# Designing a minibinder for a YbaB/EbfC family DNA-binding protein

The target is a YbaB/EbfC family DNA-binding protein.

Target sequence: MGEHADRGANRELRARFDDVYGQYQQLRSGLDTLQARLAELRVTRRSADGQVTATVGAQGQLIDVELAPTVYRDRDAGALSRKITETIRAAATAASDATRDLVAEAMPAGSGSVDFLRTGDYAALLGRADAVLGRGEGKA

Starting binder: MSKLKKKFIQAFEEIQEFAKSNNLTSIQYRILIFDLIEKYLEKAYELFKEMDEEEEEEYEEEEEEVEEIIEFIEFLIKLLR

Predicted starting complex, target first:
Amino acid sequence: MGEHADRGANRELRARFDDVYGQYQQLRSGLDTLQARLAELRVTRRSADGQVTATVGAQGQLIDVELAPTVYRDRDAGALSRKITETIRAAATAASDATRDLVAEAMPAGSGSVDFLRTGDYAALLGRADAVLGRGEGKA
Amino acid sequence: MSKLKKKFIQAFEEIQEFAKSNNLTSIQYRILIFDLIEKYLEKAYELFKEMDEEEEEEYEEEEEEVEEIIEFIEFLIKLLR
């Protein structure tokens, strides 16, 4: 005979917890997927003459440089060095662009973390926290 | 404001300050927020275990804490979306 009104409140609370846990799991899976895709990201660029090929990863790390045998014919170390540098820079720029695109695809538009990354605007994140938590610490 | 809410706000502000001071990427920042969610998920789970082991009339404080924790997690999830 309805002896425990608390049982309804406890069941409601467990149902809410299960709901937020499910939402967490969904978001965590998305983050894990994004991290896996970034770990596999490889961007390759070639010099205009095809003599230099550079591959760069999502963090801008150089993974590989390949030189065609014909580089030995030029006998100009300075020109080769510049060509290698330019090819690596092109790959790094493209990898940065690809990383940004992957992050944007994986994250909802207007999320606080995306806003922080794009603008560095820490105030937007603090404003959300203040609004949600009801924070009203003294200000003139 | 409850002591639990004050602790949550302090932890969240520390994450915000750390992320700004170290120029964390969006992914690094999200990892910190997920770590905070996971901490509170664990705390709620422990409270539910305590309530399972106690007499029903002893639940009130644990239920109030779990409700606050759920609100913290909901806030953090909304931030990540």

All structures and binding effects here are computed estimates that await experimental confirmation.

## The target's Y122, L13 and Y24 regions

Binder K20 rests on target Y122, Y45 has no stable partner, and E67 meets target L13 and R16. Would K20→L + Y45→R + E67→D improve the starting binder?

Probably not; predicted binding looks unchanged, so the start remains the baseline. L20 leaves target Y122, R45 reaches target F17 and Y21, and D67 keeps the salt bridge to target R16. Gains and losses may cancel.

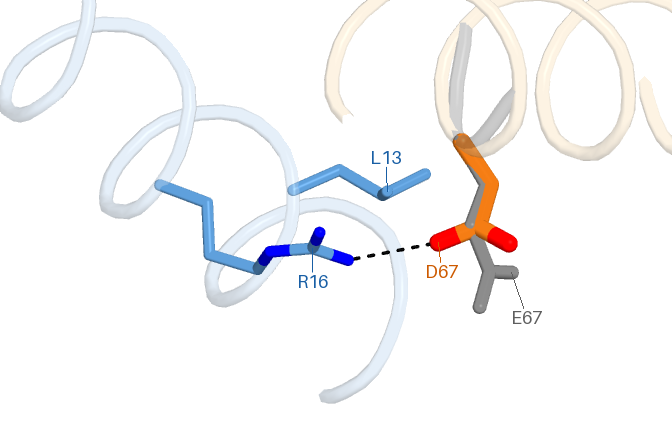
E67→D beside target L13 and R16, with the old binder overlaid on the new pose, the old side chain gray, the new orange and target residues blue. Dashes in these pictures mark polar contacts in a single prediction; some don't hold up in repeat predictions, and the text doesn't count them.

Binder E13 grazes target Y122 and R135, F34 lies against target Y24, L27, R28 and L31, and E63 meets target N10 and L13. True or false: E13→M + F34→L + E63→L changes binding very little.

False; predicted binding improves, and this design becomes the baseline. M13 settles on target Y122, L34 keeps the same partners, and L63 trades a hydrogen bond for packing along target D6, A9, N10 and L13. Binder D35 also gains a salt bridge to target R28. Replacing charges with nonpolar surface may help, though no mutation can be credited alone.

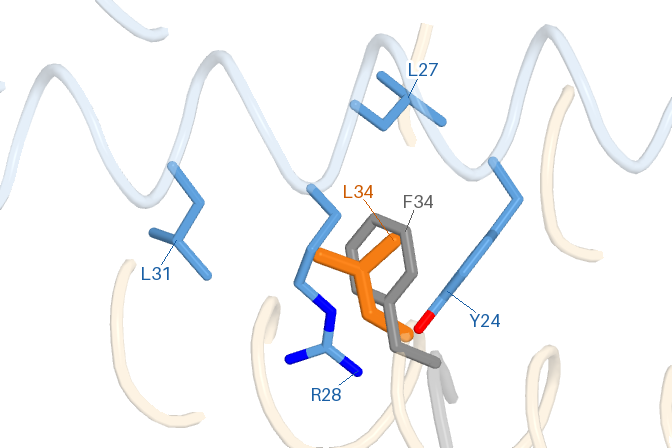
F34→L beside target Y24, L27, R28 and L31.

Binder K20 skims target G120 and Y122, L34 occupies the target's Y24 patch, and E74 meets target R16 and V20. Is the K20→Y + L34→E + E74→M version better than the baseline?

No, it is predicted to be far poorer, with no reliable bound arrangement. Putting a charge against leucines while removing the salt bridge to target R16 is a plausible cause.

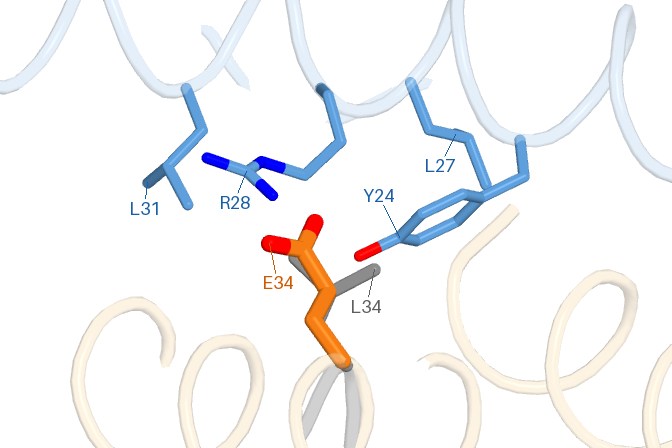
L34→E with target Y24, L27, R28 and L31.

## Around target R16 and L133

Binder L24 brushes target L117, E67 meets target L13 and R16, and E71 grazes target R16, V132 and L133. Would L24→F + E67→N + E71→D make the binder better?

Probably not; modelled binding looks unchanged. F24 remains peripheral, N67 hydrogen-bonds to target R16, and D71 forms a salt bridge with it, perhaps replacing the one lost.

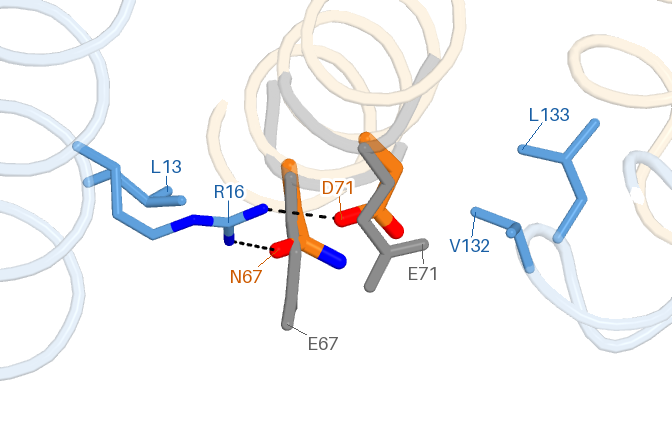
E67→N + E71→D near target L13, R16, V132 and L133.

Binder L34 covers the target's Y24 patch, L41 touches target F17, Y21 and Y24, and F75 meets target R128, A129 and V132. True or false: L34→P + L41→Y + F75→M leaves binding near the baseline.

False; predicted binding deteriorates sharply, and the binder shifts. P34 retains only target Y24, Y41 loses that residue, and M75 lies on target V132 and L133. Proline may distort the binder's second helix, although the other mutations could contribute.

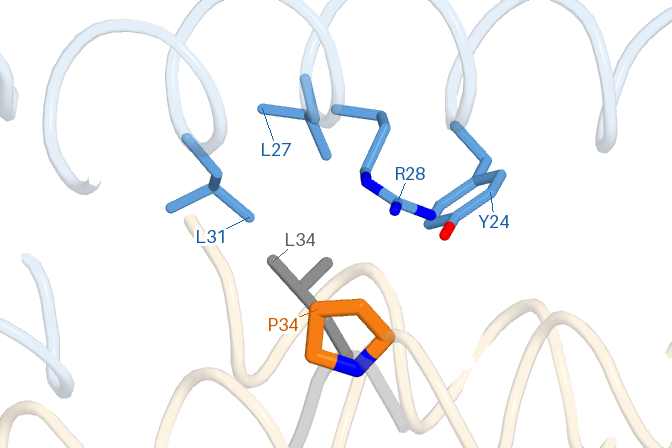
L34→P with target Y24, L27, R28 and L31.

Binder K5 contacts target L133, Q16 lies on target F116, Y122 and L125, and R81 skims target Q23 and S111. Does K5→Q + Q16→N + R81→Q beat the baseline?

No, they are predicted to be on par. Q5 keeps a hydrogen bond to the backbone of target L133, the shorter N16 retains only target Y122, and Q81 hydrogen-bonds to target Q23, possibly offsetting the lost packing.

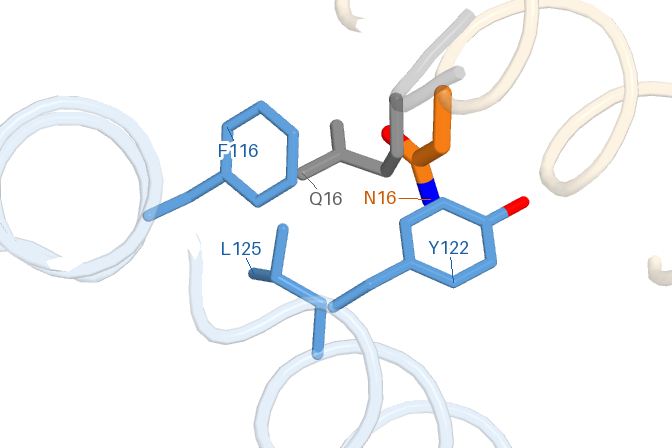
Q16→N beside target F116, Y122 and L125.

Binder Y45 and F72 lightly touch target F17 and L133, respectively, while I70 nestles among target L13, R16 and F17. Would Y45→R + I70→M + F72→Y help?

Probably not; computed binding looks unchanged. R45 and Y72 firm up those light contacts, while binder M13 loses target Y122. M70 meets target R16, F17 and V20, suggesting that a flexible nonpolar chain fits here.

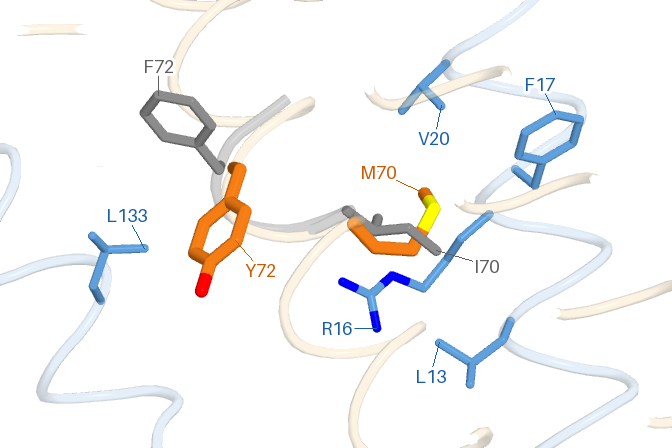
I70→M + F72→Y with target L13, R16, F17, V20 and L133.

## Along the target helix from A9 to R28

Binder D35 and E38 form salt bridges with target R28, E38 also hydrogen-bonds to target Y24, and L63 touches target D6, A9, N10 and L13. True or false: D35→S + E38→Y + L63→I hardly alters binding.

False; predicted binding falls below the baseline, and the binder moves. S35 has no lasting partner, Y38 merely rests on target Y24, and I63 loses target N10. Removing the acids that balance target R28 is a likely cost.

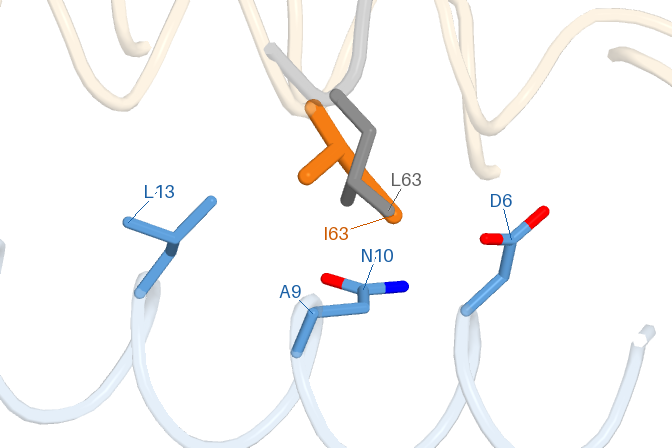
L63→I beside target D6, A9, N10 and L13.

Binder L63 lies along the target's D6 to L13 stretch, E67 pairs with target R16, and L79 contacts target G112. Is L63→M + E67→S + L79→H better than the baseline?

No, the predictions are level. M63 loses target D6, S67 gives up the salt bridge, and H79 keeps a backbone hydrogen bond to target G112 while reaching target F116. Binder E67's charge seems dispensable, perhaps because binder E74 also pairs with target R16.

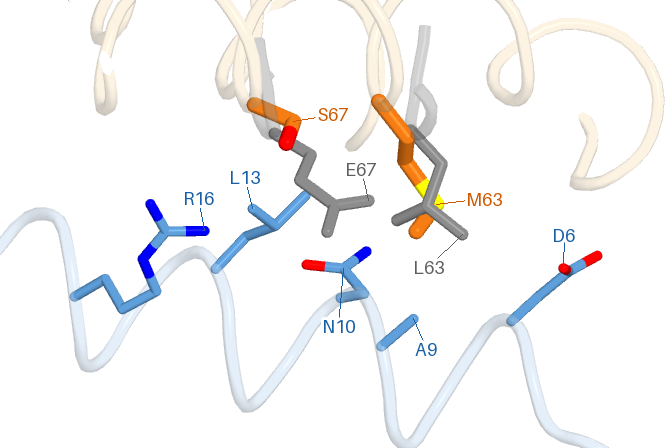
L63→M + E67→S with target D6, A9, N10, L13 and R16.

Binder E71 brushes target R16, V132 and L133, I73 sits on target V20, and F75 meets target R128, A129 and V132. Would E71→R + I73→Y + F75→D improve matters?

Probably not; the prediction is far worse and gives no dependable placement. R71 might repel target R16, Y73 might crowd target V20, and D75 puts charge where a nonpolar ring fits.

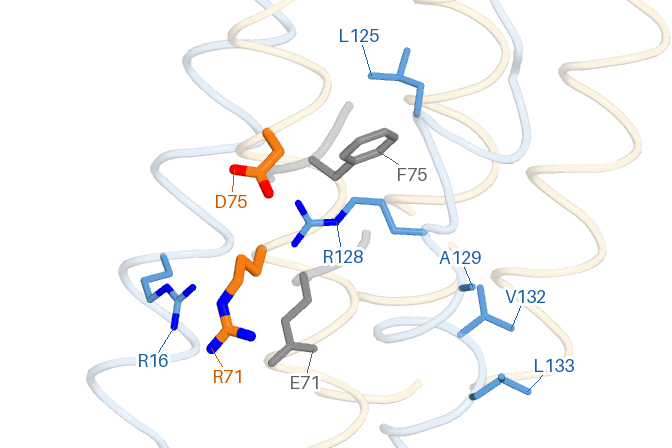
E71→R + F75→D with target R16, L125, R128, A129, V132 and L133.

Binder E68 has no regular partner, I70 contacts target L13, R16 and F17, and L79 meets target G112. True or false: E68→L + I70→W + L79→R makes little difference.

False; predicted binding weakens. L68 stays unengaged, W70 meets target R16, F17 and V20, and R79 loses the backbone hydrogen bond to target G112. The binder shifts, possibly to accommodate the bulky tryptophan.

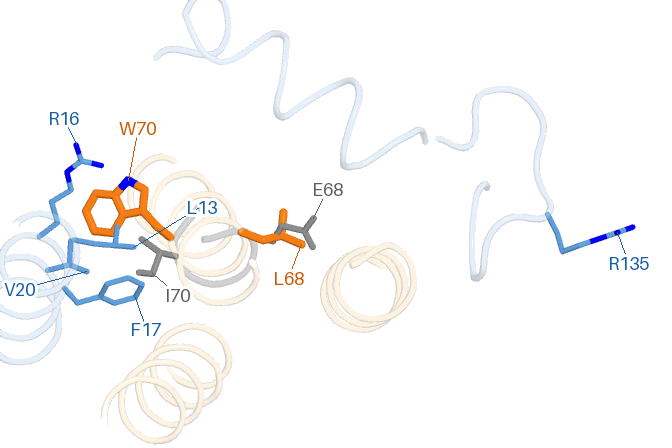
I70→W + E68→L with target L13, R16, F17, V20 and R135.

Binder K5 hydrogen-bonds to target L133, I70 sits against target L13, R16 and F17, and I77 touches target V20, Q23 and L27. Does K5→E + I70→R + I77→Y outperform the baseline?

No, it is predicted to bind far more poorly, and its contacts cannot be assigned reliably. R70 may bury a positive charge beside target R16, while Y77 may be too large for its site.

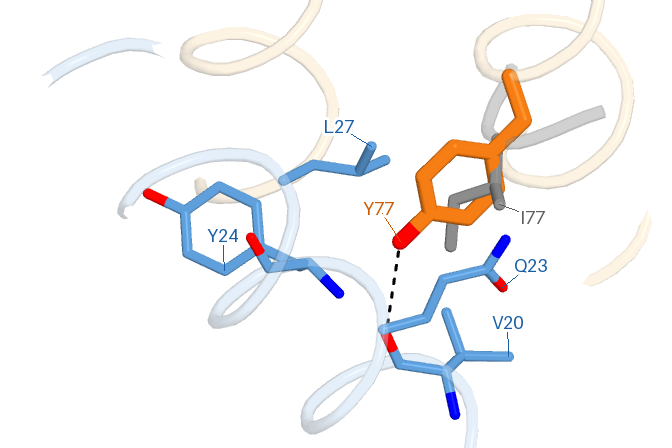
I77→Y with target V20, Q23, Y24 and L27.

## Target R28 and its neighbors

Binder I9 rests on target L133, D35 pairs with target R28, and L63 follows the target's D6 to L13 stretch. Would I9→V + D35→F + L63→M make a better binder?

Probably not; modelled binding looks worse. The binder repositions, V9 and F35 lack stable contacts, and binder E38 loses its polar bonds to target Y24 and R28. M63 contacts target A9, N10 and L13, as in the earlier neutral design, so suspicion falls on the other mutations.

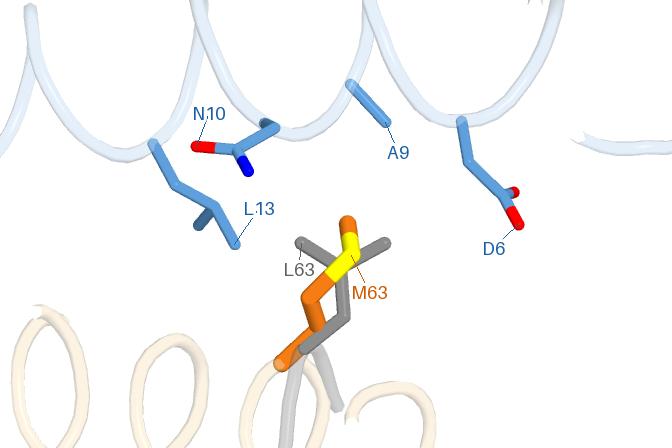
L63→M beside target D6, A9, N10 and L13.

Binder I27 touches target L34, I31 touches target L31, and R81 grazes target Q23 and S111. True or false: I27→V + I31→D + R81→Q changes binding very little.

False; predicted binding improves, making this the new baseline. V27 meets target Q35, D31 keeps target L31 while adding a salt bridge to target R28, and Q81 hydrogen-bonds to target Q23. Since Q81 also appears in a neutral design, the added acid is an attractive explanation, though it is not tested alone.

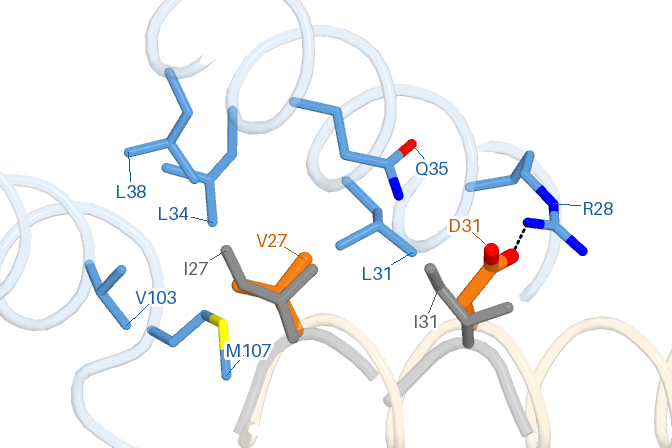
I27→V + I31→D with target R28, L31, L34, Q35, L38, V103 and M107.

## Around target N10, Q23 and M107

Binder E17 skims target Y122, D52 pairs with target R14, and Y59 hydrogen-bonds to target N10. Is E17→F + D52→E + Y59→V better than the new baseline?

No, they are expected to bind comparably. F17 still only skims the surface, E52 preserves the salt bridge, and V59 loses contact, suggesting that the hydrogen bond contributes little.

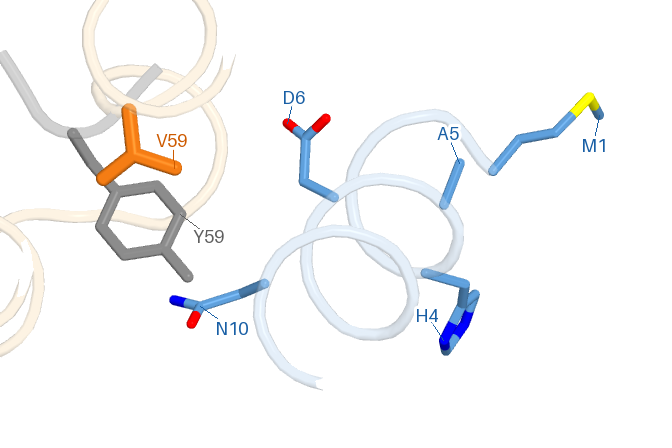
Y59→V with target M1, H4, A5, D6 and N10.

Binder E67 meets target L13 and R16, I77 lies against target V20, Q23 and L27, and K78 has no consistent partner. Would E67→L + I77→P + K78→R help?

Probably not; predicted binding looks much worse, and the binder shifts. L67 keeps only target L13, P77 just grazes target Q23 and L27, and R78 remains free. Earlier designs tolerate losing binder E67's charge, so proline disrupting the third helix and its packing seems the likelier cause.

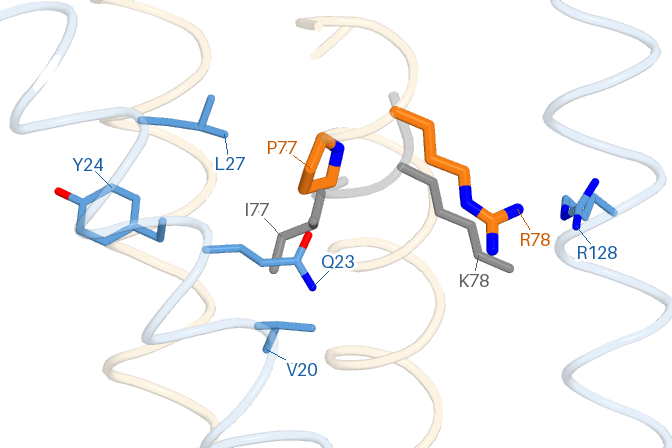
I77→P + K78→R with target V20, Q23, Y24, L27 and R128.

Binder R30 lies on target L31 and M107, V66 on target L13, and E67 on target L13 and R16. True or false: R30→A + V66→I + E67→D leaves binding near the baseline.

True, according to the prediction. A30 loses target M107, while I66 and D67 keep their partners. The long arginine appears unnecessary here.

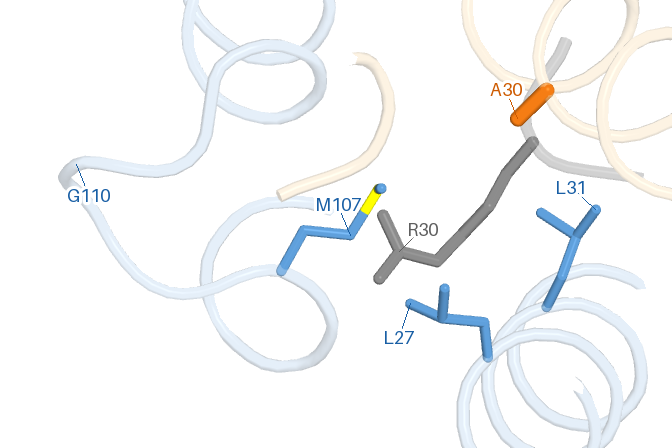
R30→A with target L27, L31, M107 and G110.

## The whole interface

The best design carries E13→M + F34→L + E63→L and I27→V + I31→D + R81→Q. It is predicted to bind better than the start, with a confidently modelled interface.

Final binder: MSKLKKKFIQAFMEIQEFAKSNNLTSVQYRDLILDLIEKYLEKAYELFKEMDEEEEEEYEEELEEVEEIIEFIEFLIKLLQ

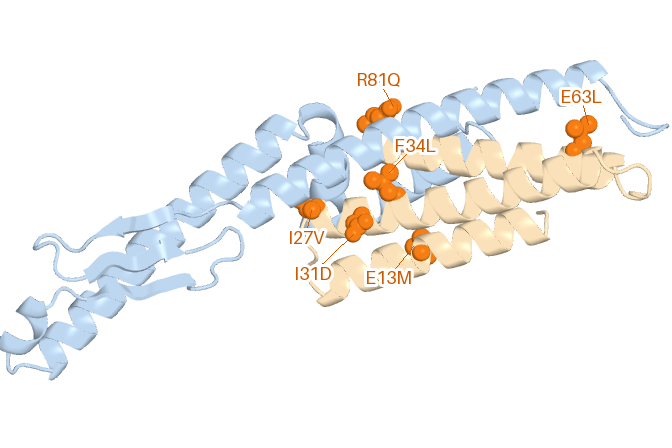
The final complex, with the target pale blue, the binder pale orange and side chains that differ from the start as orange spheres.

The predictions favor a nonpolar binder face along target L13, F17, V20, Y24, L27 and L31. Binder L34, L41, F48, L63, I70, I73 and I77 supply it, with methionine tolerated at 63 and 70. Nonpolar binder I9, M13 and F75 cover the target's L126 to L133 stretch.

They also favor acids bordering that face: binder D31 and D35 for target R28, E38 for target Y24, D52 for target R14, and E74 for target R16. Binder position 67 accepts several small polar residues.

Because the mutations come in groups, individual blame is uncertain, but the predictions argue against proline at binder positions 34 and 77, charge at 34, 70 and 75, large aromatic rings at 70, 73 and 77, and removing the acids around target R28.